Client: This site on VATF, from Hepatospora eriocheir, is mostly polar and charged, with a few hydrophobic side chains among its helices and loops. How can an antibody Fv repay the cost of stripping water from such a surface?

The target sequence is MSDYSIGVIGDEETIKGLKIGGVEDKGQNIIKVTEEDSKKHISTQFYSLINNKSVVMIFISEFAADKIKNEIDDYDRFIPSILKIPSRKL

The starting Fv is VH: QVQLQQSGPGLVKPSQTLSLTCGISGDSISKSLTSYNWLRQSPSRGLEWLGRTLYFSRWQNDYAVSMKSRITINPDTSRNQFSLQLNSVTPEDTAVYYCARLQIVPESGDSDLEMVWGRGTLVTVSS VL: QSVLTQPPSASGTPGQRVTISCSGSSSKIKYLLWNWYQQVPGKPPKLLIYYNDYRPSGVSDRFSGSKSGTSASLAISGLQSEDEADYYCEASGRSSSVKVFGGGTKLTVL

Co-folded model of the target and the binder:
């Protein structure tokens, strides 16, 4: 039985929605970020997740993905898959 | 302030098992966003990463491809230390062995990577 | 026989800018993350640059990193005598199981 994790980098609402959708909180795989967080903070968390072999997929909120767009564009591996979640527009 | 204290024998005979221990003071080994690494260095090969143990939901190990058949790295949470075992050593395993702790520090207003090294242990593999 | 190639030596005079290159041996292998280490003789290595171009707290902004394709560079501006040391690059290929080092560059401050 595989012991994989799904990573999340996003705002509170994105995290809540993904947990309802079945993403399990394993204590270290879900990272809350806000629009005030720096590019360095978001990219460091992103690299931490991709450097963990149990993480097979990362959901990332659109605003966070936009801040680290170059890092995601430079990313060329199949696993983990990087999936951008559109921001809720208010 | 986190410090690493290495211990283990400096002389090992060929075909035996090299065993080293790295104790952590100033923080718990069970800290999140932290990995515990073994590396070695010799004049002929330079620096080599051997492997690590880290906690992500549970303890996980990653080993260098060249070492997978011979290496074991174990955390010991009760003693706040982690170990290296390298089986079937040859003189080519002679090196200074380092332990290192790599931590992501998210509470500084920005993420930072902190890396702390042990002083190193010269291990000679010789008859 | 390091997977990553560095020049074995580099030199400069105080105040100059020096760069140390690091490249993979295959033009087809792309490394995602590059780190740099400084090692003063008799001491363990010290992390200078992580994740391509970030500096740990306590590392002078005279040190900077960059990458391009299959290679990376460490730049040291305003060279000082205490910068005389060995410098190693490290790169990650696929996730956490592959970390490779360069053979090191001995920097001499003239």
């Amino acid at each position: 039985m595989s012991d994989y994790s799904i990573g999340v980098i996003g705002d509170e609402e994105t995290i809540k929605g993904l947990k309802i959708g079945g993403v399990e909180d394993k204590g270290q795989n879900i990272i809350k970020v806000t629009e005030e967080d720096s590019k360095k903070h978001i990219s460091t968390q992103f690299y931490s997740l991709i450097n963990n072999k149990s993480v097979v997929m990362i959901f990332i909120s659109e605003f966070a993905a936009d801040k680290i767009k170059n890092e995601i564009d430079d990313y060329d591996r199949f696993i983990p898959s990087i999936l951008k979640i559109p921001s809720r527009k208010l | 302030q986190v410090q690493l204290q290495q211990s283990g024998p400096g002389l090992v005979k060929p075909s035996q098992t090299l065993s080293l221990t790295c104790g952590i003071s100033g923080d718990s080994i069970s800290k999140s966003l932290t990995s515990y690494n073994w590396l070695r260095q010799s004049p002929s090969r330079g620096l080599e990463w051997l492997g690590r143990t880290l906690y992500f939901s549970r303890w996980q190990n990653d080993y260098a491809v060249s070492m997978k058949s011979r290496i074991t790295i174990n955390p010991d949470t009760s003693r706040n230390q982690f170990s290296l075992q390298l089986n079937s050593v040859t003189p080519e395993d002679t090196a200074v062995y380092y332990c290192a702790r790599l931590q992501i520090v998210p509470e500084s207003g920005d993420s930072d990577l902190e890396m702390v090294w042990g002083r190193g242990t010269l291990v000679t593999v010789s008859s | 026989q390091s997977v990553l190639t560095q020049p074995p030596s580099a030199s400069g005079t105080p105040g100059q800018r020096v760069t140390i290159s690091c490249s993979g041996s295959s033009s087809k292998i792309k490394y995602l993350l590059w780190n740099w280490y400084q090692q003063v003789p008799g001491k363990p290595p010290k992390l200078l640059i992580y994740y391509n171009d970030y500096r740990p707290s306590g590392v002078s902004d005279r040190f900077s990193g960059s990458k391009s394709g299959t290679s990376a560079s460490l730049a040291i501006s305003g060279l000082q005598s205490e910068d005389e040391a060995d410098y190693y690059c490290e790169a990650s290929g696929r996730s956490s199981s592959v970390k490779v080092f360069g053979g090191g560059t001995k920097l001499t401050v003239l």

Consultant: In general, by replacing that water with well-placed hydrogen bonds, complementary charges and close packing. All structures and outcomes here are computed, not measured. Numbering runs sequentially along each chain, with binder residues marked VH or VL.

Client: What does VH L54F do? The leucine, in CDR-H2, only grazes target N52.

Consultant: The mutant ranks better than the starting design and becomes the baseline. Phenylalanine packs against target N52, probably because its broad ring covers an amide that leucine can hardly reach.

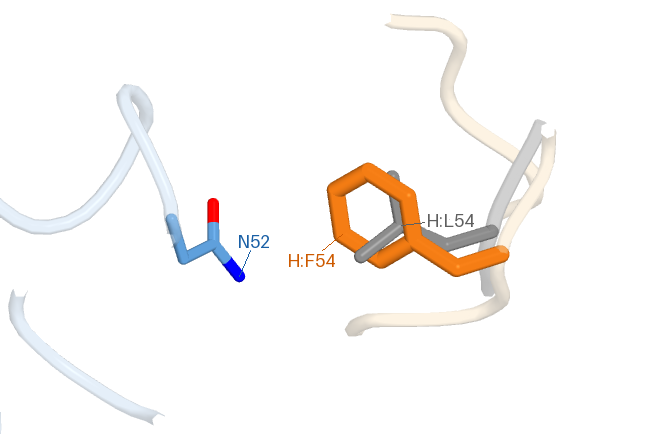
VH L54F beside target N52, with the old side chain gray, the new one orange and the target blue. Here and below, any dashes link polar atoms that lie close in one sampled model; the discussion ignores those that don't recur across predictions.

Client: And VH R52F? This CDR-H2 arginine hydrogen-bonds to the backbone of target N51.

Consultant: It is expected to be a far weaker binder, and no reliable pose emerges. Phenylalanine cannot donate that hydrogen bond, which suggests that the arginine helps anchor the loop.

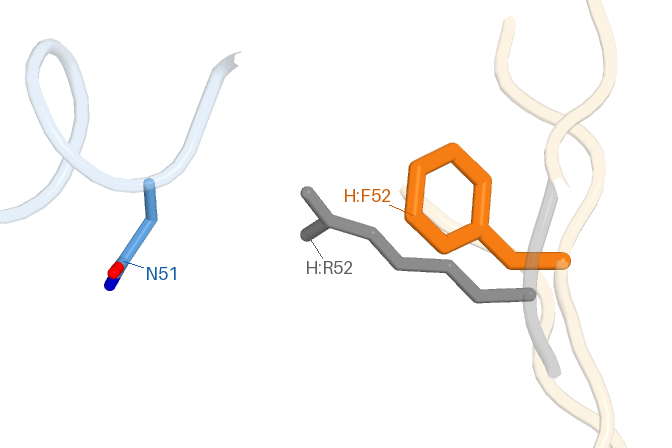
VH R52F near target N51, overlaid on the baseline pose.

Client: Suppose VH R58S, VL L32I and VL W34V come together. The arginine brushes target S2 and D3, the CDR-L1 leucine rests on target Y75, and the tryptophan has no stable target contact.

Consultant: That combination ranks worse. None of the new residues holds a target contact. VL Y31 gains packing on target D74 and D76, but VL K67 loses its salt bridge to target D74, and VL S96 lets go of target N51. The light chain may sit differently, though no single mutation can be blamed.

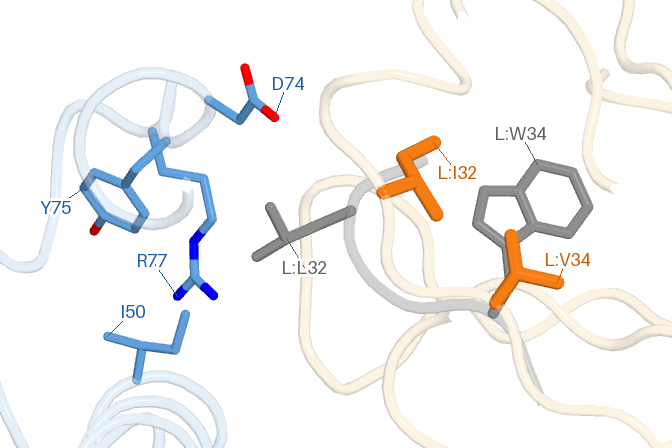
VL L32I and W34V with target I50, D74, Y75 and R77.

Client: What about VL R94S in CDR-L3, where the arginine's backbone hydrogen-bonds to target R77?

Consultant: The ranking is essentially unchanged, so the baseline stays. Serine only skims target R77, which suggests that this contact can loosen at little cost.

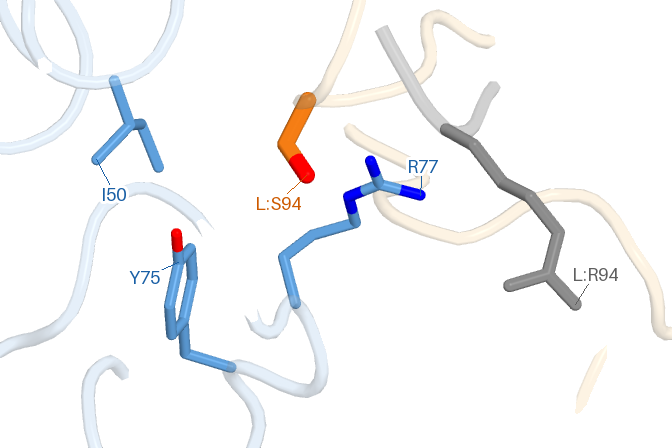
VL R94S with target I50, Y75 and R77, the old binder overlaid on the new pose.

Client: In the same loop, VL S97 lightly touches target K53. How does VL S97Y fare?

Consultant: It ranks about level and is not kept. Tyrosine packs on target N51, and other gains include a salt bridge from VL R94 to target D76. However, VL S96 loses its hold on target N51, and VH D110 its bond to target H41, so gains and losses may cancel.

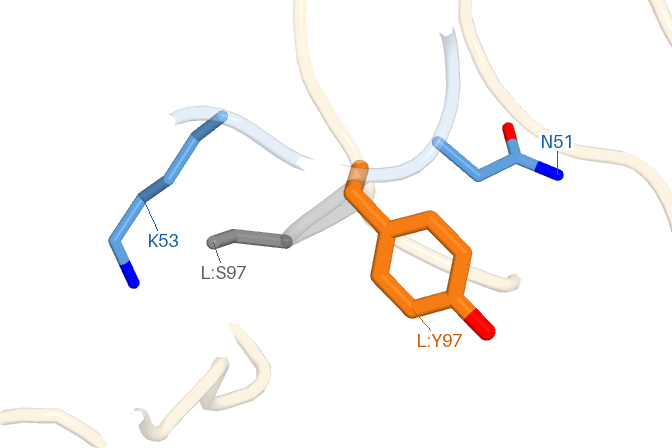
VL S97Y with target N51 and K53.

Client: VL Y50F changes a framework tyrosine that just reaches target K40. What follows?

Consultant: A far weaker binder is expected, with no dependable pose. So faint a contact does not explain this. The missing hydroxyl might support the Fv's own structure, but that is conjecture.

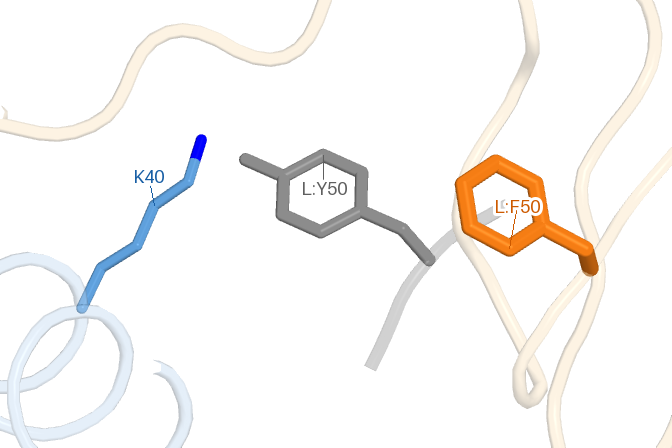
VL Y50F near target K40, overlaid on the baseline pose.

Client: And VL N52F, at a CDR-L2 asparagine that grazes target Y47?

Consultant: This mutant ranks worse. The ring finds no lasting target partner. Although VH G109 gains backbone bonds to target S38, VL L32 leaves target Y75, and hydrogen bonds to the backbones of target H41 and N51 disappear. The extra bulk plausibly shifts neighbouring loops.

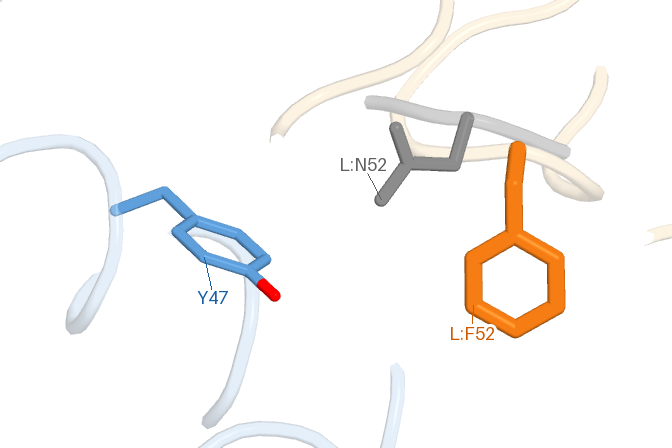
VL N52F beside target Y47.

Client: Take VH L33S, Q60R and G109H together. The old contacts are all faint: the CDR-H1 leucine with target Q28, Q45 and S48, the CDR-H2 glutamine with target N52 and S54, and the CDR-H3 glycine with target S38.

Consultant: The mutant is expected to be a stronger binder, and all three mutations join VH L54F in the baseline. VH R60 forms a salt bridge with target D3, bonds to its backbone and packs on target S54. VH H109 packs on target E36, hydrogen-bonds to target D37 and pairs backbones with target S38. VH S33 merely brushes target Q28. Placing hydrogen-bond donors beside two acidic patches likely helps, but the credit cannot be divided.

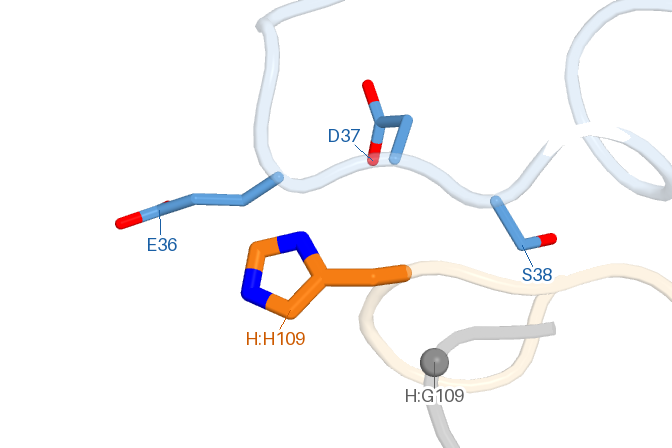
VH G109H with target E36, D37 and S38.

Client: VH F56 in CDR-H2 nestles among target Q28, N29, L49, N52 and V55. What happens with VH F56Y?

Consultant: There is no appreciable change in rank, and phenylalanine stays. Tyrosine hydrogen-bonds to target S5 and packs on target S54, but gives up target L49 and V55. It looks like an even exchange of hydrophobic contact for polar contact.

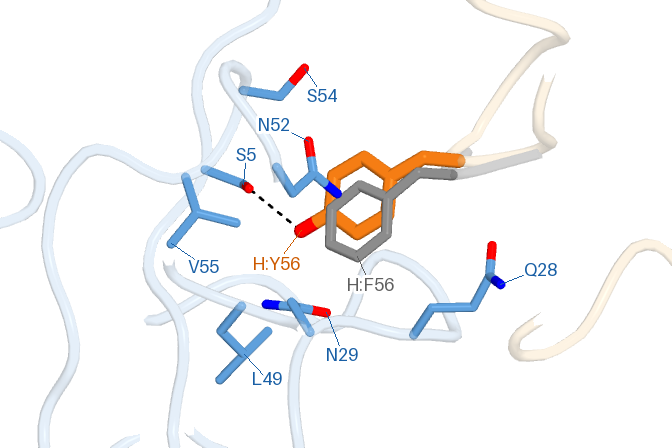
VH F56Y among target S5, Q28, N29, L49, N52, S54 and V55.

Client: How about VH S57G with VL K30R and R94S? The serine lightly touches target D3, K26 and Q28, the lysine skims target D74 and D76, and the arginine has its backbone bond to target R77.

Consultant: They rank much like the baseline, which stands. VH G57 grazes target K26 through Q28, VL R30 target D76, and VL S94 target R77. The replaced side chains probably contribute little.

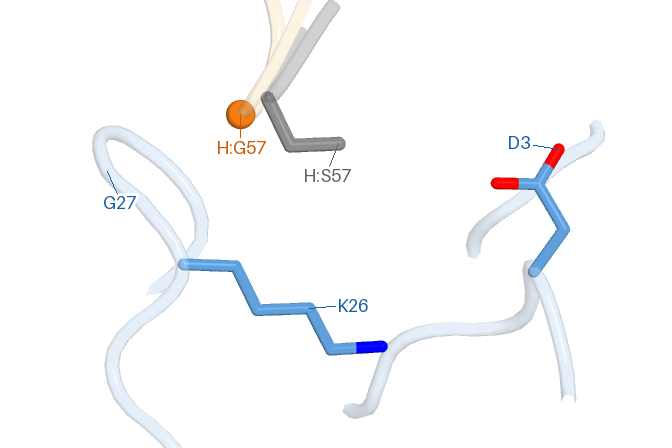
VH S57G with target D3, K26 and G27.

Client: Consider VH Y55F, R60L and S111G. The tyrosine's backbone bonds to target Q28, and the arginine holds target D3 and S54. The CDR-H3 serine bonds to target K40 and H41 and packs on target T44.

Consultant: This set ranks far worse. VH F55 keeps the backbone bond, but VH L60 loses target D3, and VH G111 has only a backbone bond to target H41. VH F56 also slips off target L49. Losing both a charge pair and the serine hydroxyl is a likely cause, though neither is isolated.

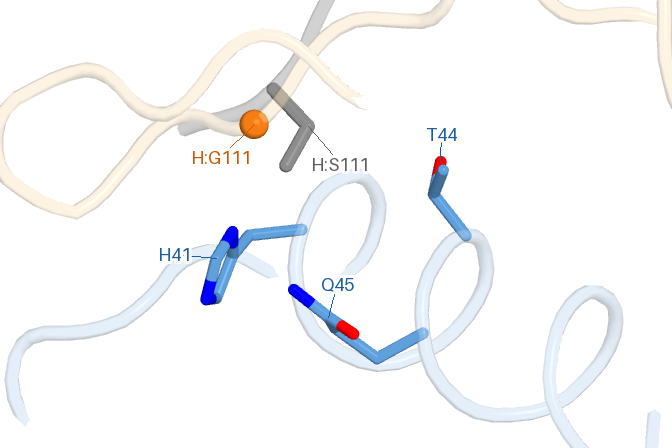
VH S111G with target H41, T44 and Q45.

Client: What of VH R58I, VH H109W and VL L32I? In this baseline, the arginine forms a salt bridge with target D3, the histidine engages target E36 through S38, and the leucine lies against target Y75.

Consultant: The expectation is a much weaker binder. VH I58 cannot form the salt bridge, VH W109 keeps only the backbone bonds to target S38, and VL I32 packs on target R77 instead. Poorer pairing with both acidic patches could explain it, as could the altered light-chain packing.

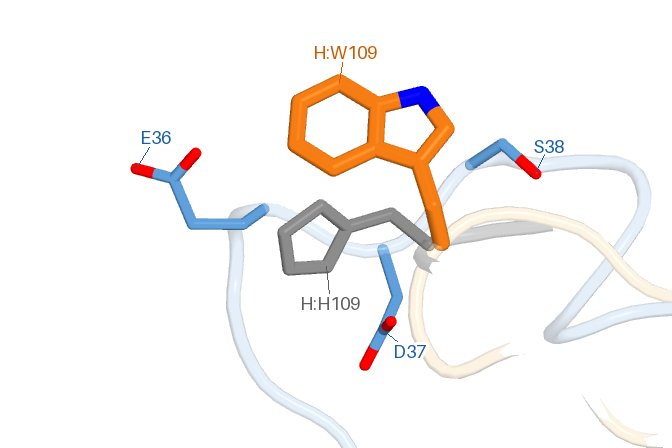
VH H109W with target E36, D37 and S38.

Client: And VH S57K, VH H109Q and VL Y51K? The serine and histidine have the contacts already described, while the CDR-L2 tyrosine packs against target T44 and Y47.

Consultant: That mutant ranks far worse, and its pose is too uncertain to read contacts from. A lysine in place of a ring lying against the helix could be costly, but either VH mutation may share responsibility.

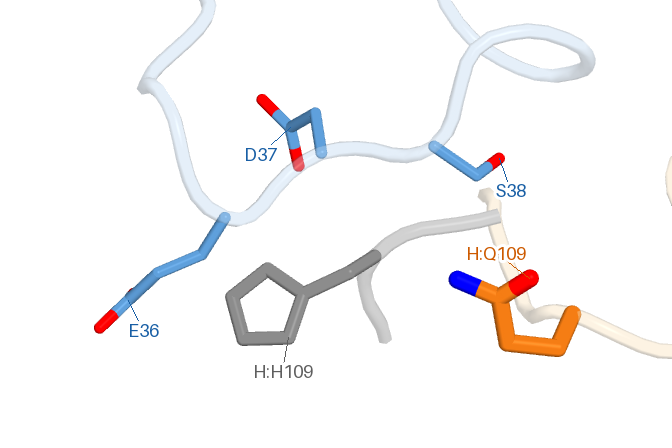
VH H109Q with target E36, D37 and S38, overlaid on the baseline pose.

Client: What does VL R94S do alone on the present baseline, where the arginine's backbone still bonds to target R77?

Consultant: Predicted binding is about the same, and the mutation is not adopted. Serine makes the same backbone bond here, so the long side chain appears dispensable.

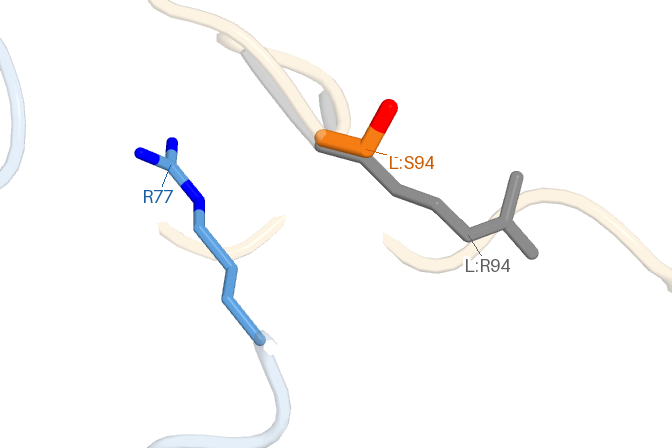
VL R94S beside target R77.

Client: And VL K30R alone? This CDR-L1 lysine has only glancing contact with target D74 and D76.

Consultant: The rank hardly moves, so lysine stays. Arginine forms salt bridges with both aspartates, but the cost of shedding water and fixing a flexible side chain may offset them.

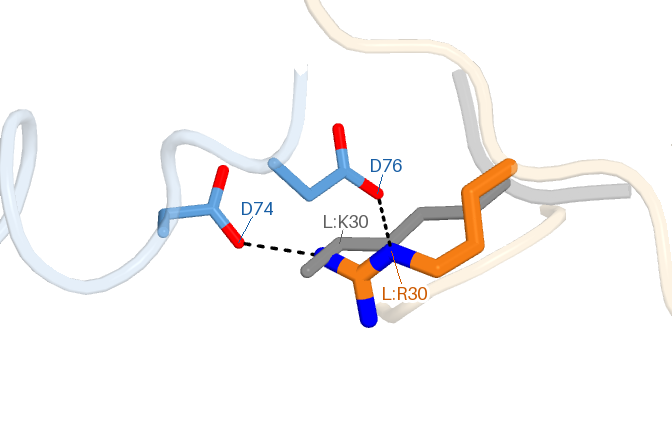
VL K30R with target D74 and D76.

Client: Which design comes out best overall?

Consultant: The one carrying VH L33S, L54F, Q60R and G109H, with VL unchanged. It ranks far better than the start, and its interface is predicted with confidence.

Its sequence is VH: QVQLQQSGPGLVKPSQTLSLTCGISGDSISKSSTSYNWLRQSPSRGLEWLGRTFYFSRWRNDYAVSMKSRITINPDTSRNQFSLQLNSVTPEDTAVYYCARLQIVPESHDSDLEMVWGRGTLVTVSS VL: QSVLTQPPSASGTPGQRVTISCSGSSSKIKYLLWNWYQQVPGKPPKLLIYYNDYRPSGVSDRFSGSKSGTSASLAISGLQSEDEADYYCEASGRSSSVKVFGGGTKLTVL

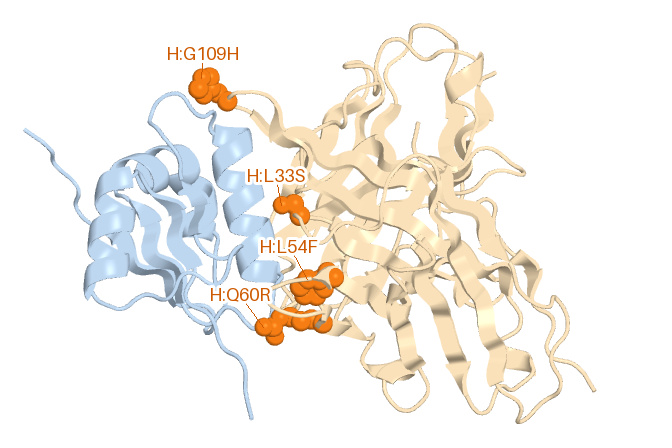
The whole complex, with the target pale blue, the binder pale orange and side chains that differ from the start as orange spheres.

Client: So what does this target want from a binder?

Consultant: The predictions favor aromatic packing surrounded by matched polar groups. In CDR-H2, that means rings at VH 54 and 56 around target N52, VH R52 bonding to the backbone of target N51, and arginines at VH 58 and 60 facing target D3. In CDR-H3, they favor VH H109 beside target E36 through S38, and the small hydroxyl side chain of VH S111 at target H41. On the light chain, VL L32 covers target Y75, and VL Y51 covers target T44 and Y47. Support for VH 58, 60, 109 and 111 and for VL 32 and 51 comes only from combined mutations, so it is less certain.

The predictions disfavor phenylalanine at VH 52, VL 50 or VL 52, and combinations that strip polar partners from the acidic patches. They tolerate the changes seen at VL 30, 94 and 97, where even added salt bridges bring no clear gain in expected binding.